User: The target is a pentapeptide repeat-containing protein from an archaeon.

Target sequence: MEIEQHGKTYEIKPGADLKGANLERADLKGANLERADLLGADLYFANLKEADLRGADLKEANLLGANLKGAYLEEADLEGANLYGAYLEEADLLGANLKEADLRQANLLEANLEDIMYSAETQYSEGSILDNYIKKKSIKI

Starting nanobody, numbered sequentially along the chain: EVQLVESGGGLVQAGGSLRLSCVASGINIALIALAWYRQPPGNERDWVATILRDRTDYADSVKGRFTVSRDNAKNTLYLQMNSLEPEDTATYYCWDLYHEIWGQGTLVTVSS

Backbone model:
Amino acid sequence: MEIEQHGKTYEIKPGADLKGANLERADLKGANLERADLLGADLYFANLKEADLRGADLKEANLLGANLKGAYLEEADLEGANLYGAYLEEADLLGANLKEADLRQANLLEANLEDIMYSAETQYSEGSILDNYIKKKSIKI
Amino acid sequence: EVQLVESGGGLVQAGGSLRLSCVASGINIALIALAWYRQPPGNERDWVATILRDRTDYADSVKGRFTVSRDNAKNTLYLQMNSLEPEDTATYYCWDLYHEIWGQGTLVTVSS
């Protein structure tokens, strides 16, 4: 699968090299990006609904307002990613790295948060599903 | 059911202004990212503007002439278009990325 964005052609496949790619507003619905390198990619307002991002490197990616509903993010590295206002309903984040990620205003309804990694710098809205999850883990310890 | 209905299009002379509306039903627009797109005759649909919470972004071709805003009490997204040019002639659509729903569009014709 190939897409053209901002005068550049990107190949969309498992293991793709998309480091720093400008994918703003891209239509990546159902795309297979398993283990793709998306380090620092700009995915602002992109449609990633039901995309396969298992094991993808999304460190420092801009996912502000992105649609990730039902996306497969198992073991994805989202360290420092901007997920402000992202739609993550039904997303599978099993084992994902959310250290330093910004999830304020993200919609995590029915997302799978088992075994996520997080840090004191991970940002999330008070009363959110992530806030409740983190509070429960703190009590168990 | 989520629906988006655009209105406010019409014929306007170059240099004029129009305000487009996009009325949403079945969803609270304060909670979603919305965009305006336009499709010039015989061309592909082009991005115009995005609003997410308090963040707004514009295509370079409309910066300084177009303003996106919303009225949460009326559940309505607006596009204020000033200093219109014949190149702005297009059908204008609002877009809900989360639900993947387009409105039916409103035609803007800018005469020279």

Model: All structures and binding effects here are computed predictions, not measurements.

User: The first mutant is R53F/L97N. Binder R53, in CDR2, hydrogen-bonds to target Q105, while L97, in CDR3, lies against target F45, A46, N47 and N67. Where does this mutant land relative to the starting nanobody?

Model: Above it in the predictions, so it becomes the working design. F53 rests against target Y84 and Q105. N97 keeps the contact with target F45 and a backbone hydrogen bond to N67, and adds a bond to the backbone of G65. Aromatic packing and the new polar bond may both help, but their effects cannot be separated here.

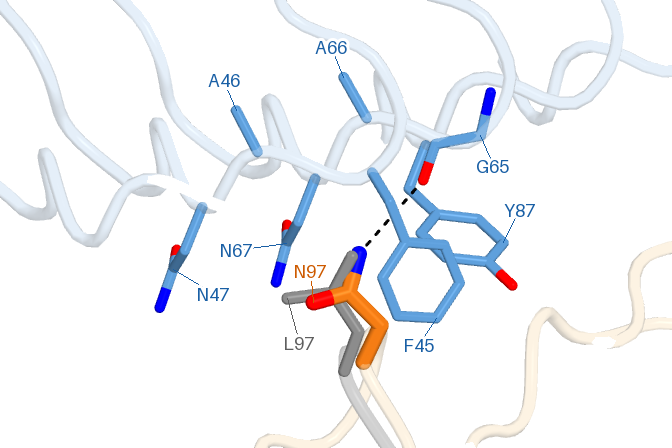
L97N near target F45, G65 and N67, with the old side chain gray, the new one orange and target residues blue. Dashes in these pictures mark polar contacts in a single prediction; a bond that most other predictions lack is treated as absent in the text.

User: In the binder, D57 hydrogen-bonds to target Y44, Y98 touches target K69 and Y87 and bonds to E89, and E100 forms salt bridges with target K29 and K49. What consequence does D57N/Y98F/E100Q have for binding?

Model: Predicted binding becomes stronger, and all three mutations are carried forward. N57 touches target Y44 without the hydrogen bond, F98 lies against target N67 and Y87, and Q100 keeps a bond to target N47 but loses both salt bridges. Nearby, binder T50 gains a hydrogen bond to target Y44, and binder L52 shifts from target L64 to F45 and G85. This repacking may outweigh the losses.

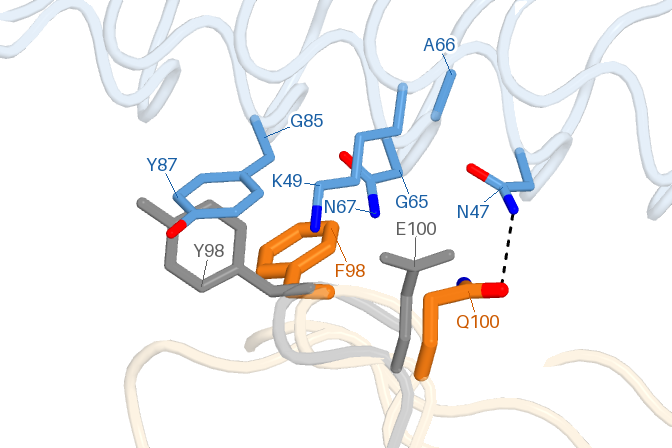
Y98F/E100Q with target N47, K49, N67 and Y87.

User: Would you expect L52P, which replaces that leucine against target F45 and G85, to loosen the binder's hold?

Model: Yes, the modelled hold loosens greatly, so L52 stays. P52 touches target Y44, F45 and L64, and neighbouring residues gain contacts too, so the contacts alone do not explain the drop. Proline restricts the backbone and may strain CDR2.

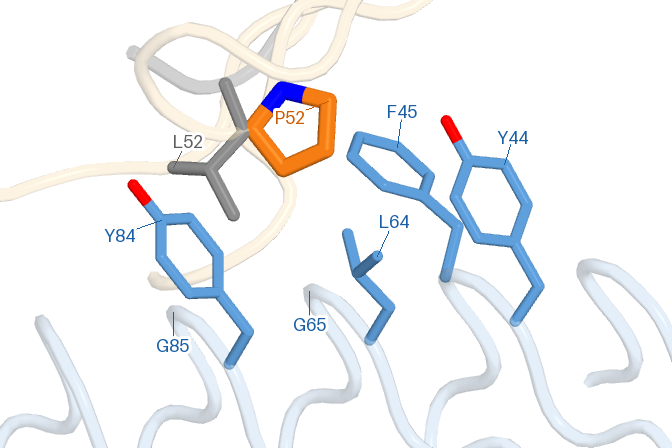
L52P with target Y44, F45, L64 and G85.

User: Binder Q100 hydrogen-bonds to target N47. How does the reversion Q100E alter recognition of the target?

Model: Recognition is predicted to improve, and E100 rejoins the working design. It keeps the bond to target N47 and recovers the salt bridges with K29 and K49. Glutamate and glutamine are nearly the same size, so the negative charge between two lysines is the likely benefit. The earlier triple mutant probably gained despite E100Q.

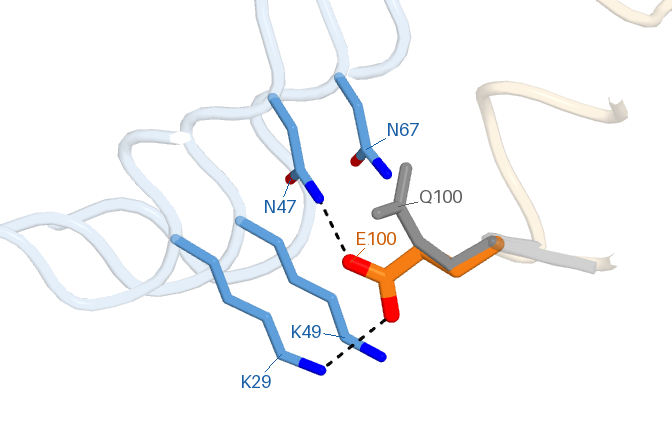
Q100E with target K29, N47 and K49.

User: Binder T50 contacts target Y44 and F45, F53 meets target Y84 and Q105, and N57 touches target Y44. Does T50R/F53R/N57L bind less or more avidly than the working design?

Model: Far less avidly, by prediction, and it is dropped. No reliable binding arrangement emerges, so new contacts cannot be assigned. A long, charged arginine may fit poorly where the small threonine meets two aromatic rings, though the other mutations could contribute.

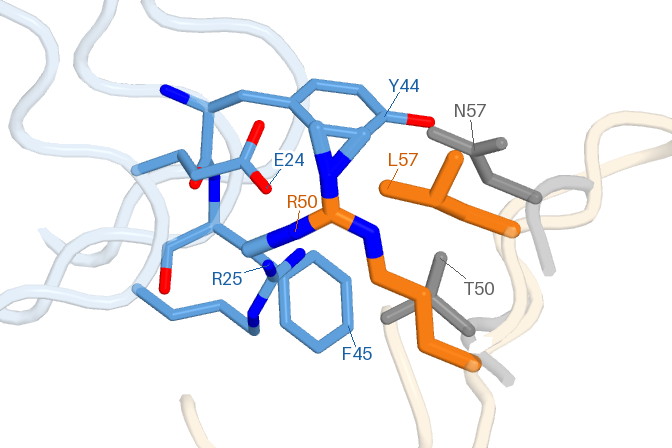
T50R/N57L with target R25, Y44 and F45.

User: Binder I32, in CDR1, has no consistent contact with the target. Does I32L make the binder stickier?

Model: No, it is predicted to be about equally sticky, so I32 stays. L32 also finds no lasting partner, although binder R55 picks up target L64. A similar side chain at an unengaged position seems to matter little.

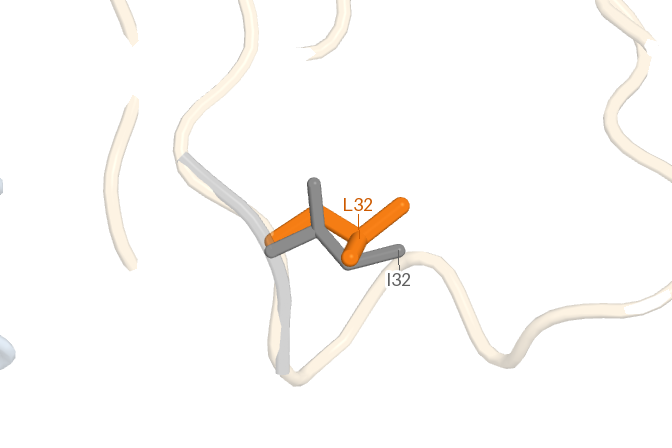
I32L, with no target residue close enough to be drawn.

User: Binder L34, in CDR1, only grazes target F45, N57 sits against target Y44, and E100 pairs with target K29 and K49. Where does L34P/N57G/E100D land relative to the working design?

Model: Far below it, with no dependable predicted complex. Proline could disturb the strand leading out of CDR1, and the shorter aspartate may struggle to reach both lysines, but neither is tested alone.

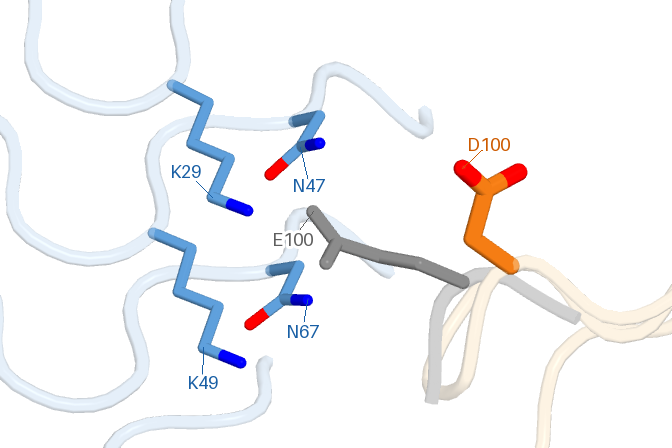
E100D with target K29, N47 and K49.

User: L34V/F98H/E100K changes binder L34 and E100 again, along with F98, which lies against target G65, N67 and Y87. What does it do to binding?

Model: Computed binding becomes much weaker, and the binder cannot be placed with confidence. K100 would bring a positive charge toward target K29 and K49, so repulsion is a plausible cause. The more polar histidine at 98 may add to the cost.

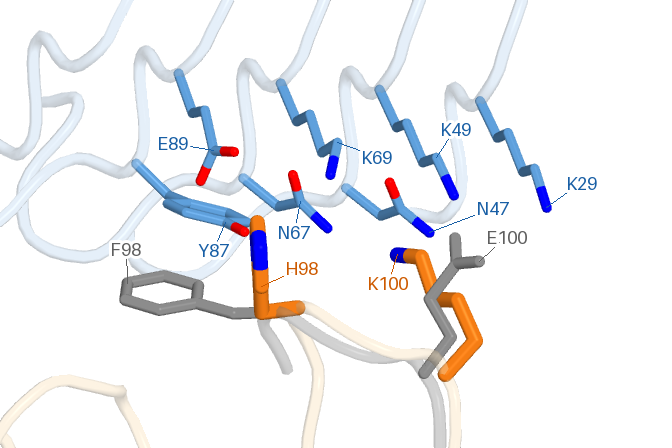
F98H/E100K laid onto the earlier design's pose, with target K29, K49, N67 and Y87.

User: Binder R55 leans on target Y84, near the similarly charged target R104. Would you expect R55M/N57L/E100D, which also changes the partners of target Y44 and the two lysines, to loosen the hold?

Model: Yes, the predicted hold loosens sharply. M55 touches target L64 and Y84, and L57 touches target Y44 and F45, but D100 retains only the salt bridge to target K29. Binder T50 also loses target Y44, and binder N97 loses a hydrogen bond to the backbone of target F45. The added hydrophobic contact apparently cannot make up for these polar losses.

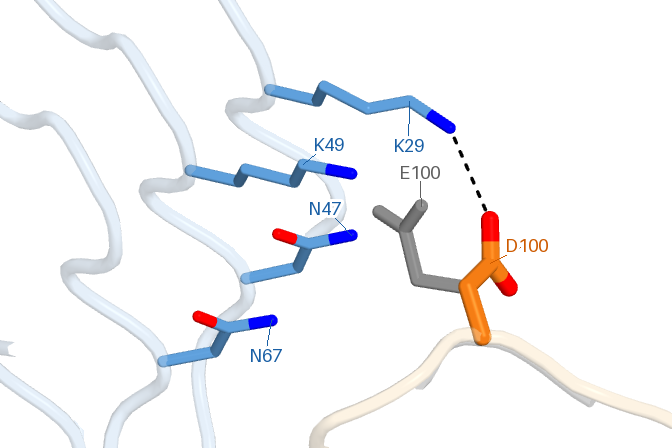
E100D beside target K29, N47, K49 and N67.

User: Binder F53 rests on target Y84 and Q105, while N97 hydrogen-bonds to the target backbone at F45 and G65. How does F53H/N97S alter recognition?

Model: Modelled recognition worsens, so neither mutation is kept. H53 has the same partners as phenylalanine, whereas S97 retains only its backbone bond to target N67. Serine is probably too short to span the sites that asparagine reaches, although H53 may share the blame.

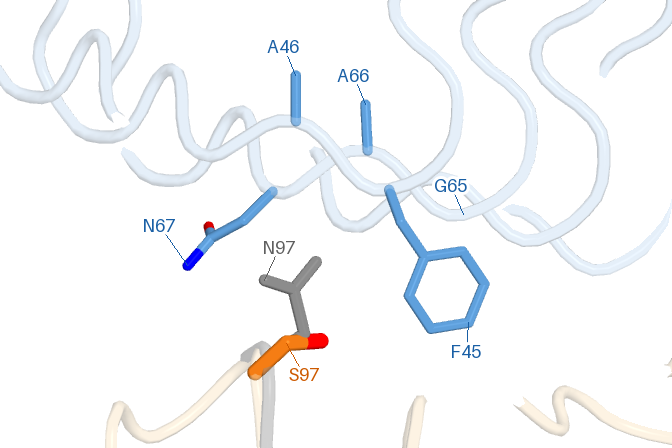
N97S with target F45, G65 and N67.

User: Binder L52, F53 and F98 cover target F45, Y84 and Y87, respectively. Does L52S/F53M/F98Q bind less or more avidly than the working design?

Model: It is expected to bind much less avidly, and its position on the target is uncertain. Serine and glutamine put polar groups where hydrophobic side chains met aromatic rings, which probably sacrifices useful packing.

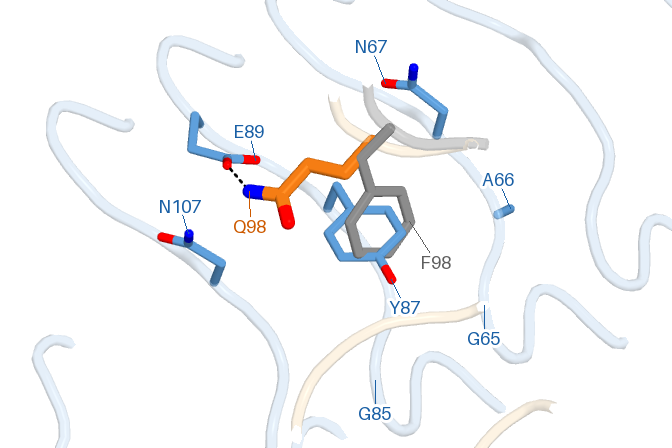
F98Q with target G65, N67 and Y87.

User: Binder L34 and I51 just brush target F45, while N97 bonds to the target backbone. Does L34F/I51N/N97Y make the binder stickier?

Model: No, it is predicted to be far less sticky, with no trustworthy bound arrangement. Tyrosine removes the amide at 97. Positions 34 and 51 usually face into a nanobody's core, so added bulk or polarity there might also unsettle the fold.

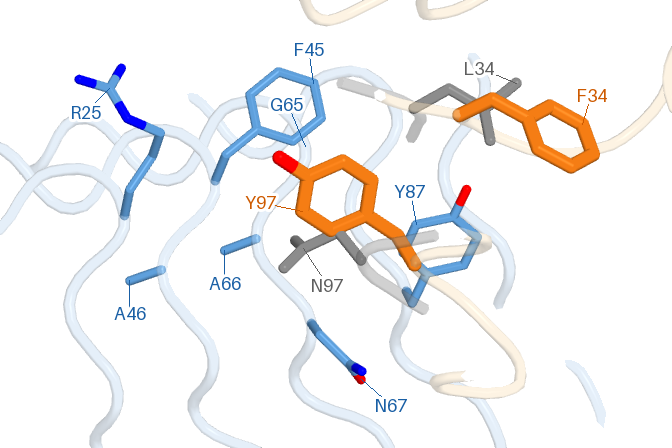
L34F/N97Y with target F45, G65 and N67.

User: Binder R55 touches target Y84 near R104, and binder N57 touches target Y44. Where does R55I/N57G land relative to the working design?

Model: On par in the predictions, so the working design stands. I55 contacts target L64 and Y84 without a like charge beside R104, while G57 hardly reaches target Y44. Either both positions are tolerant, or a gain at one offsets a loss at the other.

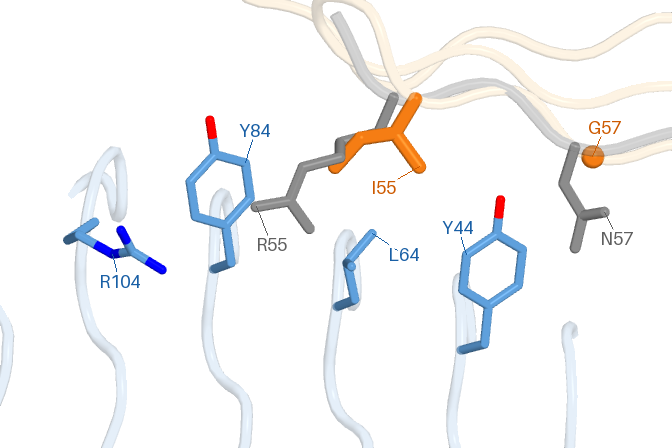
R55I/N57G with target Y44, L64, Y84 and R104.

User: N97Y alone replaces the asparagine bonded to the backbone of target F45 and G65. What is the consequence for binding?

Model: Predicted binding becomes much weaker. Y97 still touches target F45 and keeps its backbone bond to N67, but the two bonds to F45 and G65 vanish, and binder T50 loses packing against target Y44. This suggests that the site rewards a compact side chain able to bond to exposed backbone.

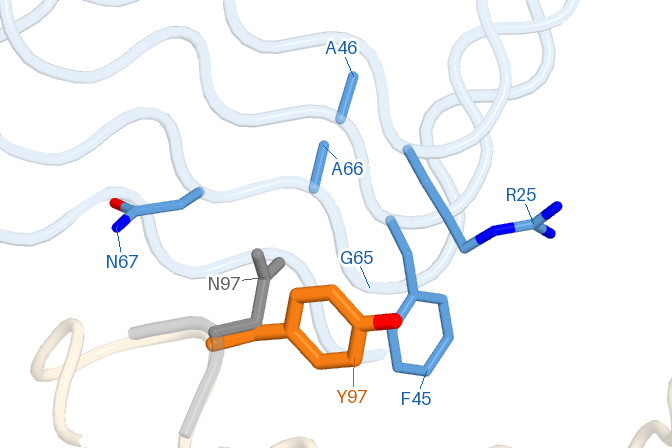
N97Y with target F45, A46, G65 and N67.

User: Binder A33 and T50 both touch target F45, T50 also bonds to target Y44, and F53 meets target Y84 and Q105. Would you expect A33L/T50I/F53I to loosen the hold?

Model: Yes, the computed hold is far looser, and no convincing complex forms. Larger side chains at 33 and 50 may crowd target F45, and isoleucine supplies neither threonine's hydroxyl nor phenylalanine's ring. Any of these could matter.

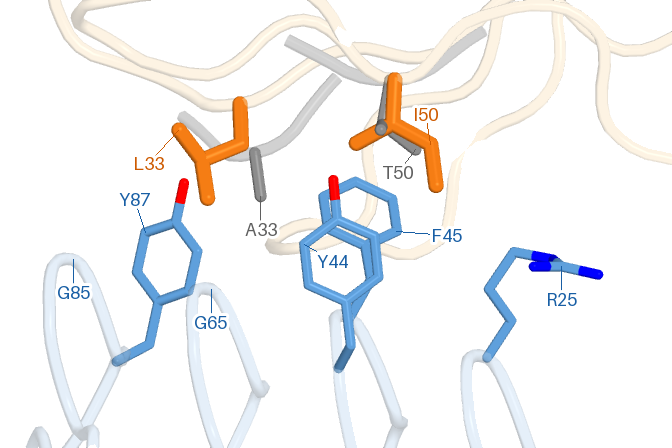
A33L/T50I with target Y44, F45 and Y87.

User: I32L/N57G changes the unengaged binder I32 and the asparagine beside target Y44. How does it alter recognition?

Model: Predicted recognition is essentially unchanged, and the mutant is not adopted. L32 remains unengaged, and G57 only skims target Y44. Since I32L alone is neutral too, the side chain at 57 appears dispensable.

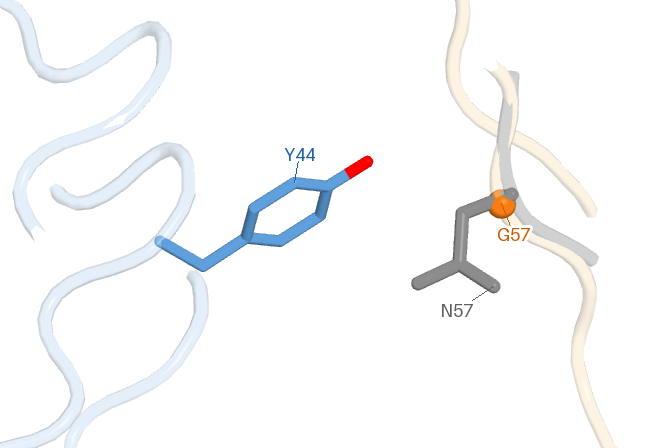
N57G with target Y44.

User: Binder A35 has no stable target contact, N97 bonds to the target backbone, and E100 bridges target K29 and K49. Does A35F/N97L/E100R bind less or more avidly than the working design?

Model: Far less avidly in the prediction, which is too uncertain to show new contacts. Leucine cannot make side-chain hydrogen bonds, arginine would face two lysines, and phenylalanine may be too large at 35, so there are several possible causes.

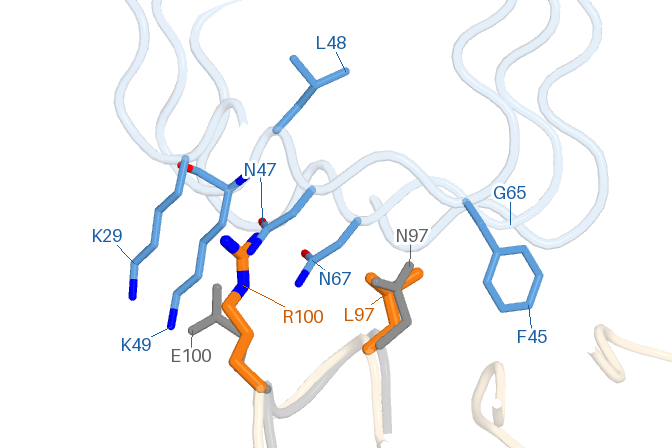
N97L/E100R laid onto the earlier design's pose, with target K29, F45, K49 and G65.

User: E100A trims the side chain that reaches target K29, N47 and K49. Does it make the binder stickier?

Model: No, the modelled binder is much less sticky. A100 makes no persistent contact, and binder F98 loses its packing against target N67. Together with the gain from Q100E, this points to glutamate's charge and reach as an anchor.

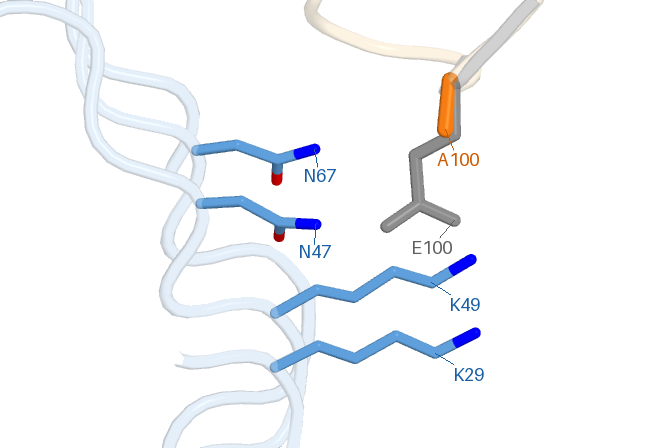
E100A with target K29, N47 and K49.

User: Which design is best overall, and what does this target want from a binder?

Model: The best carries R53F/D57N/L97N/Y98F. Its predicted binding is far better than that of the starting nanobody, with moderate confidence in the interface.

Final sequence: EVQLVESGGGLVQAGGSLRLSCVASGINIALIALAWYRQPPGNERDWVATILFDRTNYADSVKGRFTVSRDNAKNTLYLQMNSLEPEDTATYYCWDNFHEIWGQGTLVTVSS

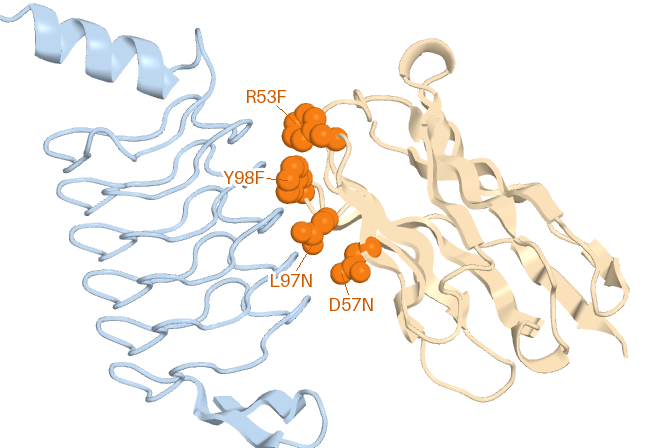
The final complex, with the target pale blue, the binder pale orange and the side chains of R53F/D57N/L97N/Y98F as orange spheres.

The predictions most clearly favor glutamate at binder position 100, pairing with target K29 and K49, and asparagine at 97, bonding to the target backbone at F45 and G65. With less direct evidence, they favor small A33 and T50 and hydrophobic L52 around target F45, the T50 hydroxyl toward target Y44, and phenylalanines at 53 and 98 against target Y84 and Y87. Binder positions 32 and 57, and perhaps 55, tolerate some change.

They disfavor proline at 52, tyrosine at 97 and loss of the negative charge at 100. Combined mutants also caution against shortening 97 or 100, placing a positive charge at 100, crowding target F45, or making the hydrophobic contacts polar.